The target was a DUF2971 domain-containing protein from Alphaproteobacteria.

Target sequence: MLDVTDPDTPIYRIFSKSRFLDLLRTRKNGLVNPAKWDDPFENFFLRASVTGPNGEVISISNLAKDWYGQCWTLHEDTDAMWRIYSPGTERDGIKVRTTIRKLFESLYDDADSFAALKYVIGTVSYETEAEIAAFMSGVTFQDIAFGGQATPFARLLCVKREAFAHEKEVRLLFQDLDPKRGANGVALFDFDVNGICDDVVLDPRLTETEAAALTDELKRAGCTLPIGRSPLYRVPAFSISLQ

Starting nanobody binder (numbered sequentially along the chain): DVQLVESGGGLVQAGGSLRLSCAASGFTYDSPYDYWGRQAPGKGREWVSGISWSGTKTAYASSVKGRFTISRDNAKNTLYLQMNNLKPEDTALYYCVKKTIYYESGLWYNGGSDYWGQGTQVTVSS

Predicted structure:
Amino acid sequence: MLDVTDPDTPIYRIFSKSRFLDLLRTRKNGLVNPAKWDDPFENFFLRASVTGPNGEVISISNLAKDWYGQCWTLHEDTDAMWRIYSPGTERDGIKVRTTIRKLFESLYDDADSFAALKYVIGTVSYETEAEIAAFMSGVTFQDIAFGGQATPFARLLCVKREAFAHEKEVRLLFQDLDPKRGANGVALFDFDVNGICDDVVLDPRLTETEAAALTDELKRAGCTLPIGRSPLYRVPAFSISLQ
Amino acid sequence: DVQLVESGGGLVQAGGSLRLSCAASGFTYDSPYDYWGRQAPGKGREWVSGISWSGTKTAYASSVKGRFTISRDNAKNTLYLQMNNLKPEDTALYYCVKKTIYYESGLWYNGGSDYWGQGTQVTVSS
Repeated sequence: MLDVTDPDTPIYRIFSKSRFLDLLRTRKNGLVNPAKWDDPFENFFLRASVTGPNGEVISISNLAKDWYGQCWTLHEDTDAMWRIYSPGTERDGIKVRTTIRKLFESLYDDADSFAALKYVIGTVSYETEAEIAAFMSGVTFQDIAFGGQATPFARLLCVKREAFAHEKEVRLLFQDLDPKRGANGVALFDFDVNGICDDVVLDPRLTETEAAALTDELKRAGCTLPIGRSPLYRVPAFSISLQ
Repeated sequence: DVQLVESGGGLVQAGGSLRLSCAASGFTYDSPYDYWGRQAPGKGREWVSGISWSGTKTAYASSVKGRFTISRDNAKNTLYLQMNNLKPEDTALYYCVKKTIYYESGLWYNGGSDYWGQGTQVTVSS
């Protein structure tokens, strides 16, 4: 259930209007170091330390310093997403759709390297606290210290507590060992929204006039994608026959 | 068995054009990214151009940008390199590479062993 095997599976993310306009203008997508993510409980392992074979104490947060990520969801349309990422007074969140395949492909952009690529996409595992503790107890010093093979440490970045299972997160992760690429915990990648994404959906709480104005603004900014409006709050039409 | 077979190389005068093809067979998975590399006599390998499986991302080495165009036909499992305005310094063995992806523990990874073609020779005379 938590595994994604079809690369053409749709995934979604709500951007603020200002961030989406920046994305159109700059054609750069930003991945952020996990230490700067909004929910510190998503990365509870960052507060942990590992004891090396000679008694050294190595902070896991220091091991995460070369990693960058971005969170998407498998949920097509939920009230919670709009309330969190398109706050009530502005309601100007911009939901985009793409696929796992296209998002995964968007990171390959390094013309200077034949080097092994260190990026990952996958679903977040939602575990009980006991399962997380068991998982953490099985992590070896080699898994953490030599995570240049990426697999074990990327798995750690894709674990959350069961209470958050409603999020259905998909994480795009990148490990950058080149000190010149990332600045201030953000890694930037070329990202042509019009080519990589499939459509744009506006907040269902907008009035017709507000939605039309936002649509025109996005088009003027260079958006060529289909722009729709979430039907989440539309009242179903039906009739009842009385005899 | 997996195979990558390049073709379309040959001898051409400076300023001329060639179109290279890389036919892939025996692969049971979609590569997220494929590329052309080249190796001139006495030199190391040089990355030339890459393209994503969807075709939405392309990249070029600065030495060939504006002269070379990469493309692919996924129905034919074939990668192409259109080379225009060829120069003597473009003389090299050209080879295609398919990147490996794999699935493990619910995650998709870019990496692992890559597959390489044998190459096709391009020689540009002055």

All structures, and all gains, losses and neutral effects described here, were computed rather than measured.

Under W53D, T56S and K57Y, all in CDR2, predicted affinity for the target went down. Binder Trp53 had packed against target Arg101, Lys57 had formed a salt bridge with target Asp109, and Thr56 had made only marginal contact. The design could not be placed reliably on the target. Losing an aromatic surface and a charge pair may have contributed, but the effects were not separable.

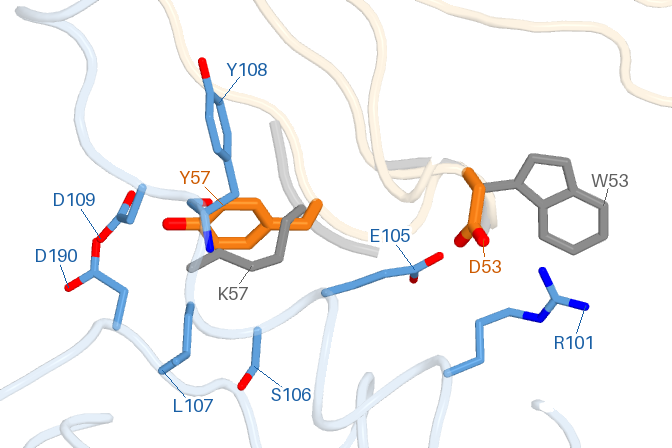
K57Y and W53D laid onto the earlier pose near target Arg101, Glu105 and Asp109, with old side chains gray, new ones orange and target residues blue. Here and below, any dashes link polar atoms that lie close in one sampled model; the text follows the consensus of the predictions, so the two can differ.

When the binder carried Y109F in CDR3, its predicted affinity rose. Binder Tyr109 had rested on target Val120, whereas phenylalanine also reached Thr151 and Ala154. Removing the hydroxyl probably suited this largely nonpolar patch, even though the backbone of binder Ser105 lost its hydrogen bond to target Arg155. This design became the running best.

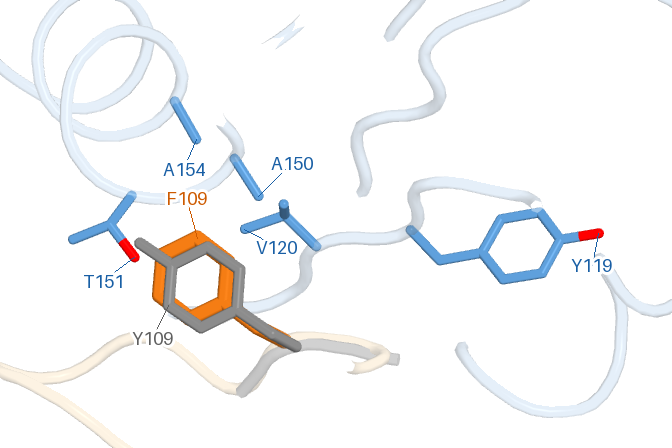
Y109F beside target Val120, Thr151 and Ala154.

With D30F, S105G and L107R, the binder was expected to bind less tightly than the running best. In CDR1, Phe30 exchanged a salt bridge with target Arg101 for packing against Pro7, Arg101 and Phe104. In CDR3, Gly105 lost the serine's faint contact with target Arg155. Binder Arg107 kept most of the leucine's packing, though not that on Arg155, and hydrogen-bonded to target Ser125. These mixed changes did not clearly explain the decline, and the edits were dropped.

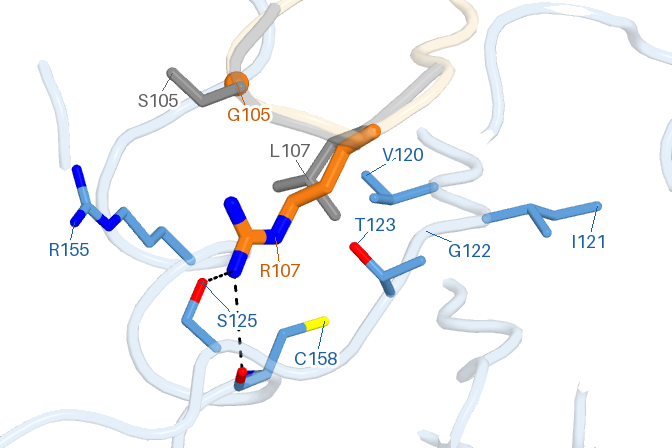
L107R and S105G near target Val120, Ser125, Arg155 and Cys158.

Under P32N and Y33W in CDR1 and S52R in CDR2, computed affinity fell sharply. Binder Pro32 had lain against target Phe104 and Tyr108, Tyr33 had packed on target Tyr108 and hydrogen-bonded to Asp110, and Ser52 had sat against Glu105. No dependable binding arrangement emerged. A polar replacement for proline and bulkier neighbours may have fitted poorly against this helix and its adjoining loop.

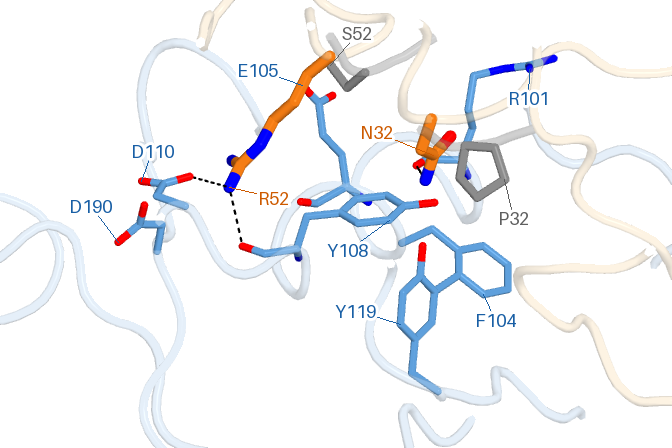
P32N and S52R near target Phe104, Glu105 and Tyr108.

For a binder carrying K57P, K99Y and N110F, modelled affinity dropped steeply. Binder Lys57 had hydrogen-bonded to the backbone of target Ser106 and Tyr108, which proline cannot do. In CDR3, Lys99 had packed on target Tyr108, while Asn110 had bonded to the Leu117 backbone and paired main chains with Tyr119. The new pose was uncertain, so the loss of hydrogen-bonding side chains remained only a plausible cause.

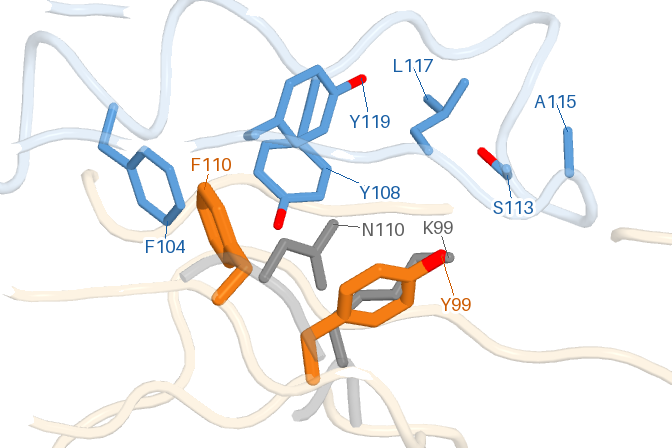
N110F and K99Y laid onto the earlier pose near target Tyr108, Leu117 and Tyr119.

With D30F, S52T and L107R, the binder was expected to bind much more tightly. Binder Phe30 again traded the salt bridge for packing on target Pro7, Arg101 and Phe104, and Thr52 sat against Glu105 as serine had. Binder Arg107 hydrogen-bonded to target Ser125 and the Thr123 backbone, despite the nearby positive charge of Arg155. Elsewhere, binder Thr56 gained contact with target Ile196, while Trp53 lost its backbone bond to Glu105.

This design differed from the earlier D30F and L107R combination only in having Thr52 and retaining Ser105, so one or both of those differences mattered. Threonine's branched side chain may have steadied CDR2. All three edits entered the running best.

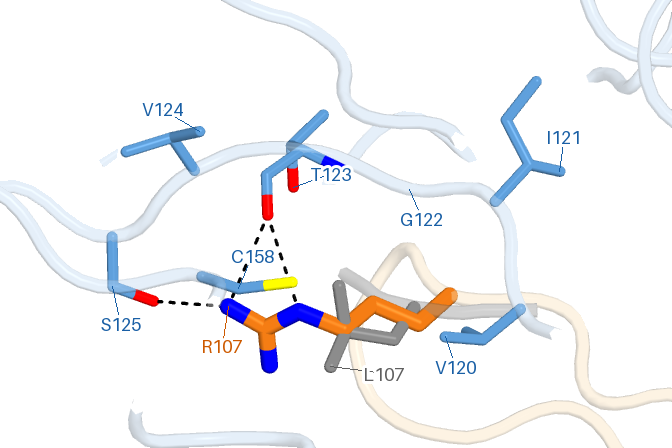
L107R beside target Gly122, Thr123, Ser125 and Cys158.

Under Y33A, T56I and S105G, predicted affinity went up. Binder Ala33 still touched target Tyr108 and Phe114, suggesting that the tyrosine ring was dispensable. Ile56 kept threonine's contact with target Ile196, gave up Gly195 and packed along Lys102 and Glu105, whose aliphatic stems can accommodate a nonpolar neighbour. Position 105 remained peripheral. Binder Tyr35 and framework Trp47 gained packing on target Ala115 and Asp110, respectively, and Thr52 now hydrogen-bonded to Glu105. No edit could be credited alone, and all were carried forward as the running best.

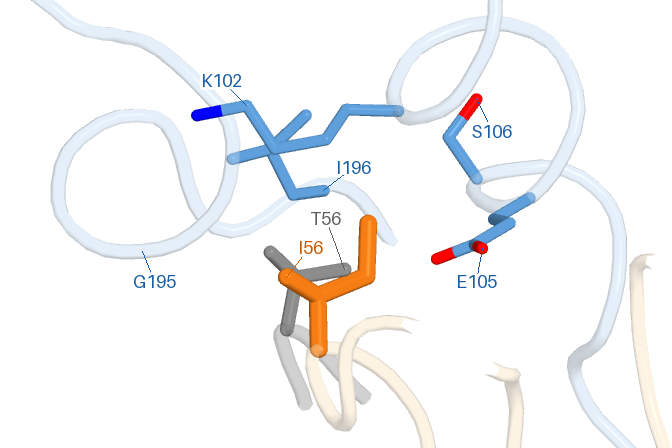
T56I among target Lys102, Glu105 and Ile196.

When the binder carried Y35W, R107D and N110L, its computed affinity fell a long way, and it adopted a different pose. Binder residue 35 moved from target Phe114 and Ala115 to Phe146 and Gly148. Asp107 held no lasting contact, unlike the arginine that had reached target Thr123 and Ser125. Leu110 left target Tyr108, Leu117 and Tyr119 for Ser59, Ile60, Leu63 and Phe141. Removing polar anchors from CDR3 may have released it from the target strand.

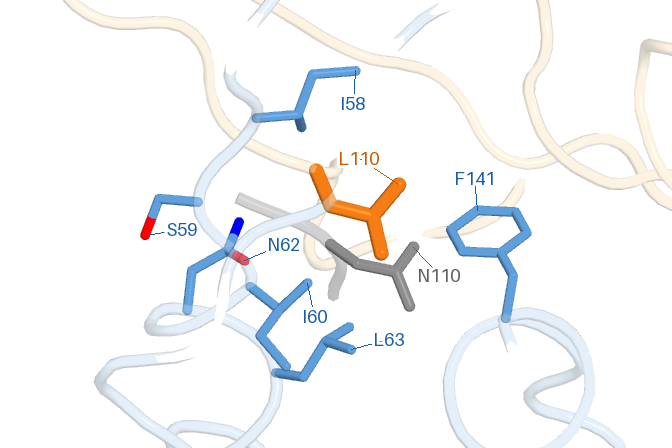
N110L near target Ser59, Ile60, Leu63 and Phe141, with the old binder laid onto the new pose.

With T52H, S54K and F109Y, the binder was expected to bind far less tightly, and its position could not be assigned with confidence. Binder Thr52 and Ser54 had both hydrogen-bonded to target Glu105, and larger residues may have crowded that site despite lysine's complementary charge. F109Y also restored the hydroxyl whose removal had helped, at a position now packed on target Val120, Gln149 and Ala150.

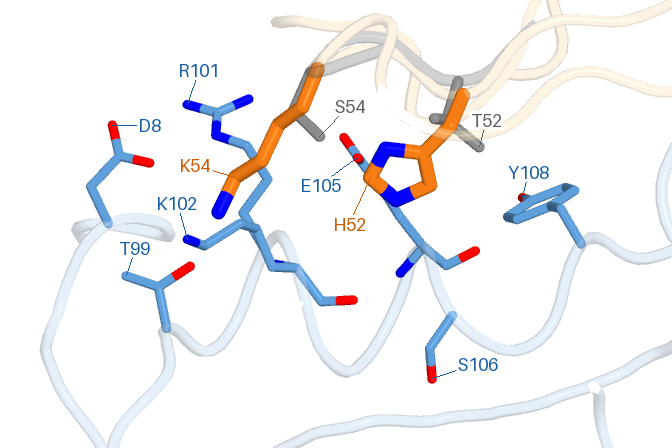
T52H and S54K laid onto the earlier pose near target Lys102, Glu105 and Tyr108.

Under I56L, K57S and Y103V, modelled affinity declined greatly. Binder Ile56 had packed on target Lys102, Glu105 and Ile196. Lys57 had bridged to target Asp109 and bonded to the Ser106 and Asp190 backbones, while Tyr103 in CDR3 had hydrogen-bonded to Asp3 and rested on Thr5. No convincing complex was obtained. Serine and valine were probably too short to preserve those polar links.

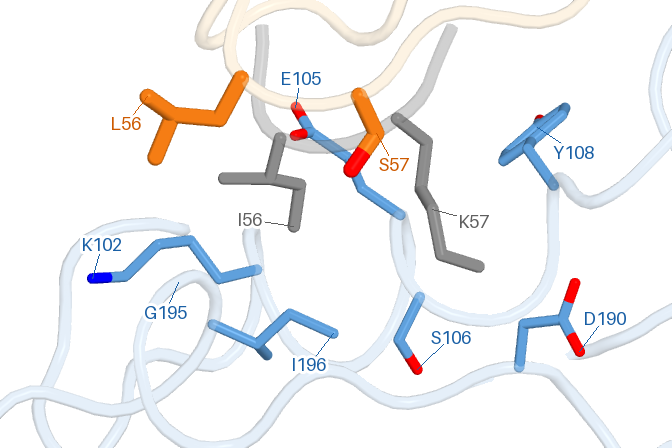
K57S and I56L laid onto the earlier pose near target Glu105, Ser106, Asp190 and Ile196.

With the binder carrying Y35D alone, its predicted affinity fell. Aspartate hydrogen-bonded to target Tyr108 but gave up the tyrosine's packing on Phe114 and Ala115. Binder Lys99 also lost contacts with those two residues, and Thr52 lost its bond to target Glu105. The new hydrogen bond apparently could not compensate for uncovering this nonpolar patch.

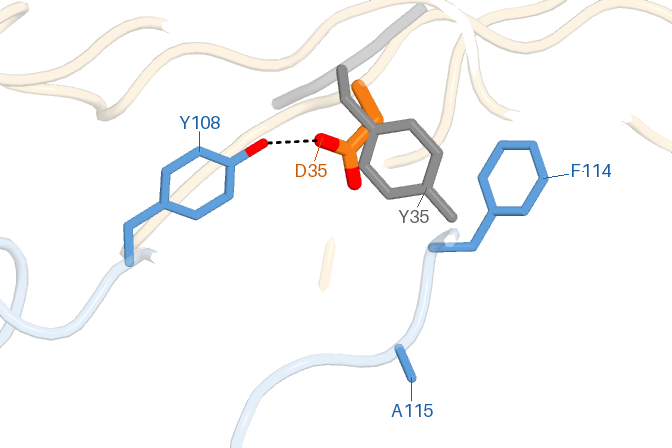
Y35D near target Tyr108, Phe114 and Ala115.

With D34M, E104D and R107Y, the binder was expected to bind about as tightly as before. Binder residue 34 still only grazed target Phe114, and Asp104 preserved the glutamate's salt bridge with target Arg155. Tyr107 lost the hydrogen bonds to target Thr123 and Ser125 but packed on Val120, Gly122, Arg155 and Cys158, perhaps an even exchange. The running best was unchanged.

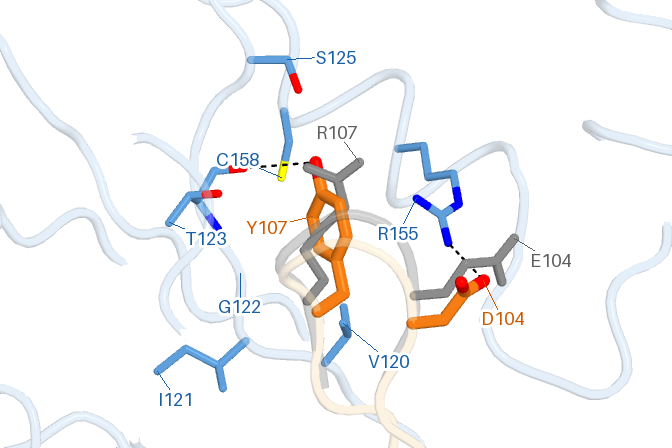
R107Y and E104D near target Val120, Ser125, Arg155 and Cys158.

Under T52S, A59F and Y102F, computed affinity went down markedly, with no trustworthy pose. Binder Thr52 had bonded to target Glu105 and packed on Tyr108, Ala59 had skirted Asp109, Asp110 and Phe114, and Tyr102 had rested on Ala150. Phenylalanine may have been too large at position 59, and the lost methyl at 52 may have mattered, but neither effect was isolated.

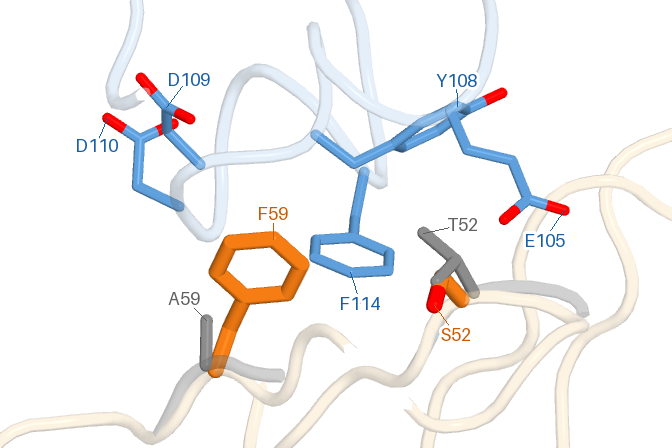
A59F and T52S laid onto the earlier pose near target Glu105, Asp109, Asp110 and Phe114.

When the binder carried D34Y, G50N and G55K, its predicted affinity decreased. All three positions had been marginal. Binder Tyr34 made no persistent contact, Asn50 brushed target Asp109 and Ser113, and Lys55 brushed Glu105. The larger effects seemed indirect: binder Ala33 lost target Phe114, Tyr35 lost Ala115, and Lys57 lost its salt bridge, despite some new contacts from CDR2. Replacing the glycines may have reshaped that loop. These edits were not retained.

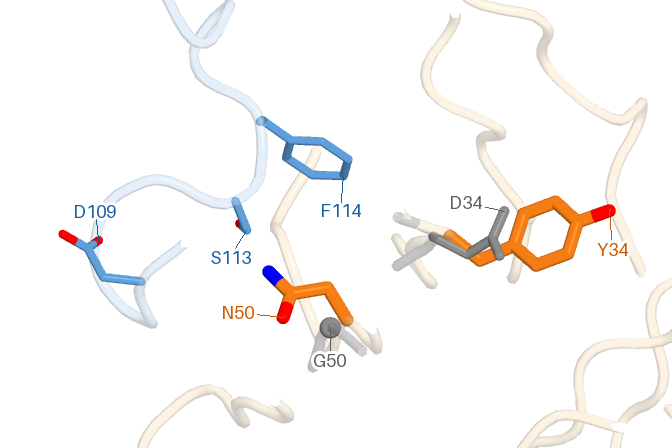
G50N and D34Y near target Asp109, Ser113 and Phe114.

The best design overall carried D30F, Y33A, S52T, T56I, S105G, L107R and Y109F. It was predicted to bind much more tightly than the starting nanobody, with a confidently modelled interface.

Final sequence: DVQLVESGGGLVQAGGSLRLSCAASGFTYFSPADYWGRQAPGKGREWVSGITWSGIKTAYASSVKGRFTISRDNAKNTLYLQMNNLKPEDTALYYCVKKTIYYEGGRWFNGGSDYWGQGTQVTVSS

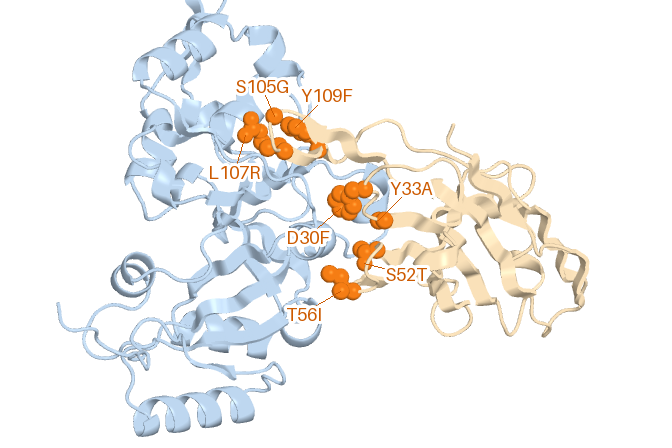
The whole final complex, with the target pale blue, the binder pale orange and side chains that differ from the start shown as orange spheres.

The predictions favored a binder whose CDR3 ran along the target strand from Tyr119 to Thr123, paired through the backbones of Gly106, Trp108 and Asn110. This loop was best served by phenylalanine at 109, a large residue such as arginine or tyrosine at 107, and an acidic residue at 104 facing target Arg155. Binder Tyr103 and Asn110 supplied further side-chain hydrogen bonds.

In the best design, binder Phe30, Pro32 and Trp53 covered target Arg101 and Phe104, while Ala33, Tyr35 and Trp47 covered Phe114. Small hydroxyl residues at binder positions 52 and 54 engaged target Glu105, Ile56 provided nonpolar packing, and Lys57 paired with target Asp109. The predictions disfavored aspartate at 35 and combinations that removed Lys57 or Asn110 or enlarged the small CDR2 residues, although most of that evidence came from edits made together.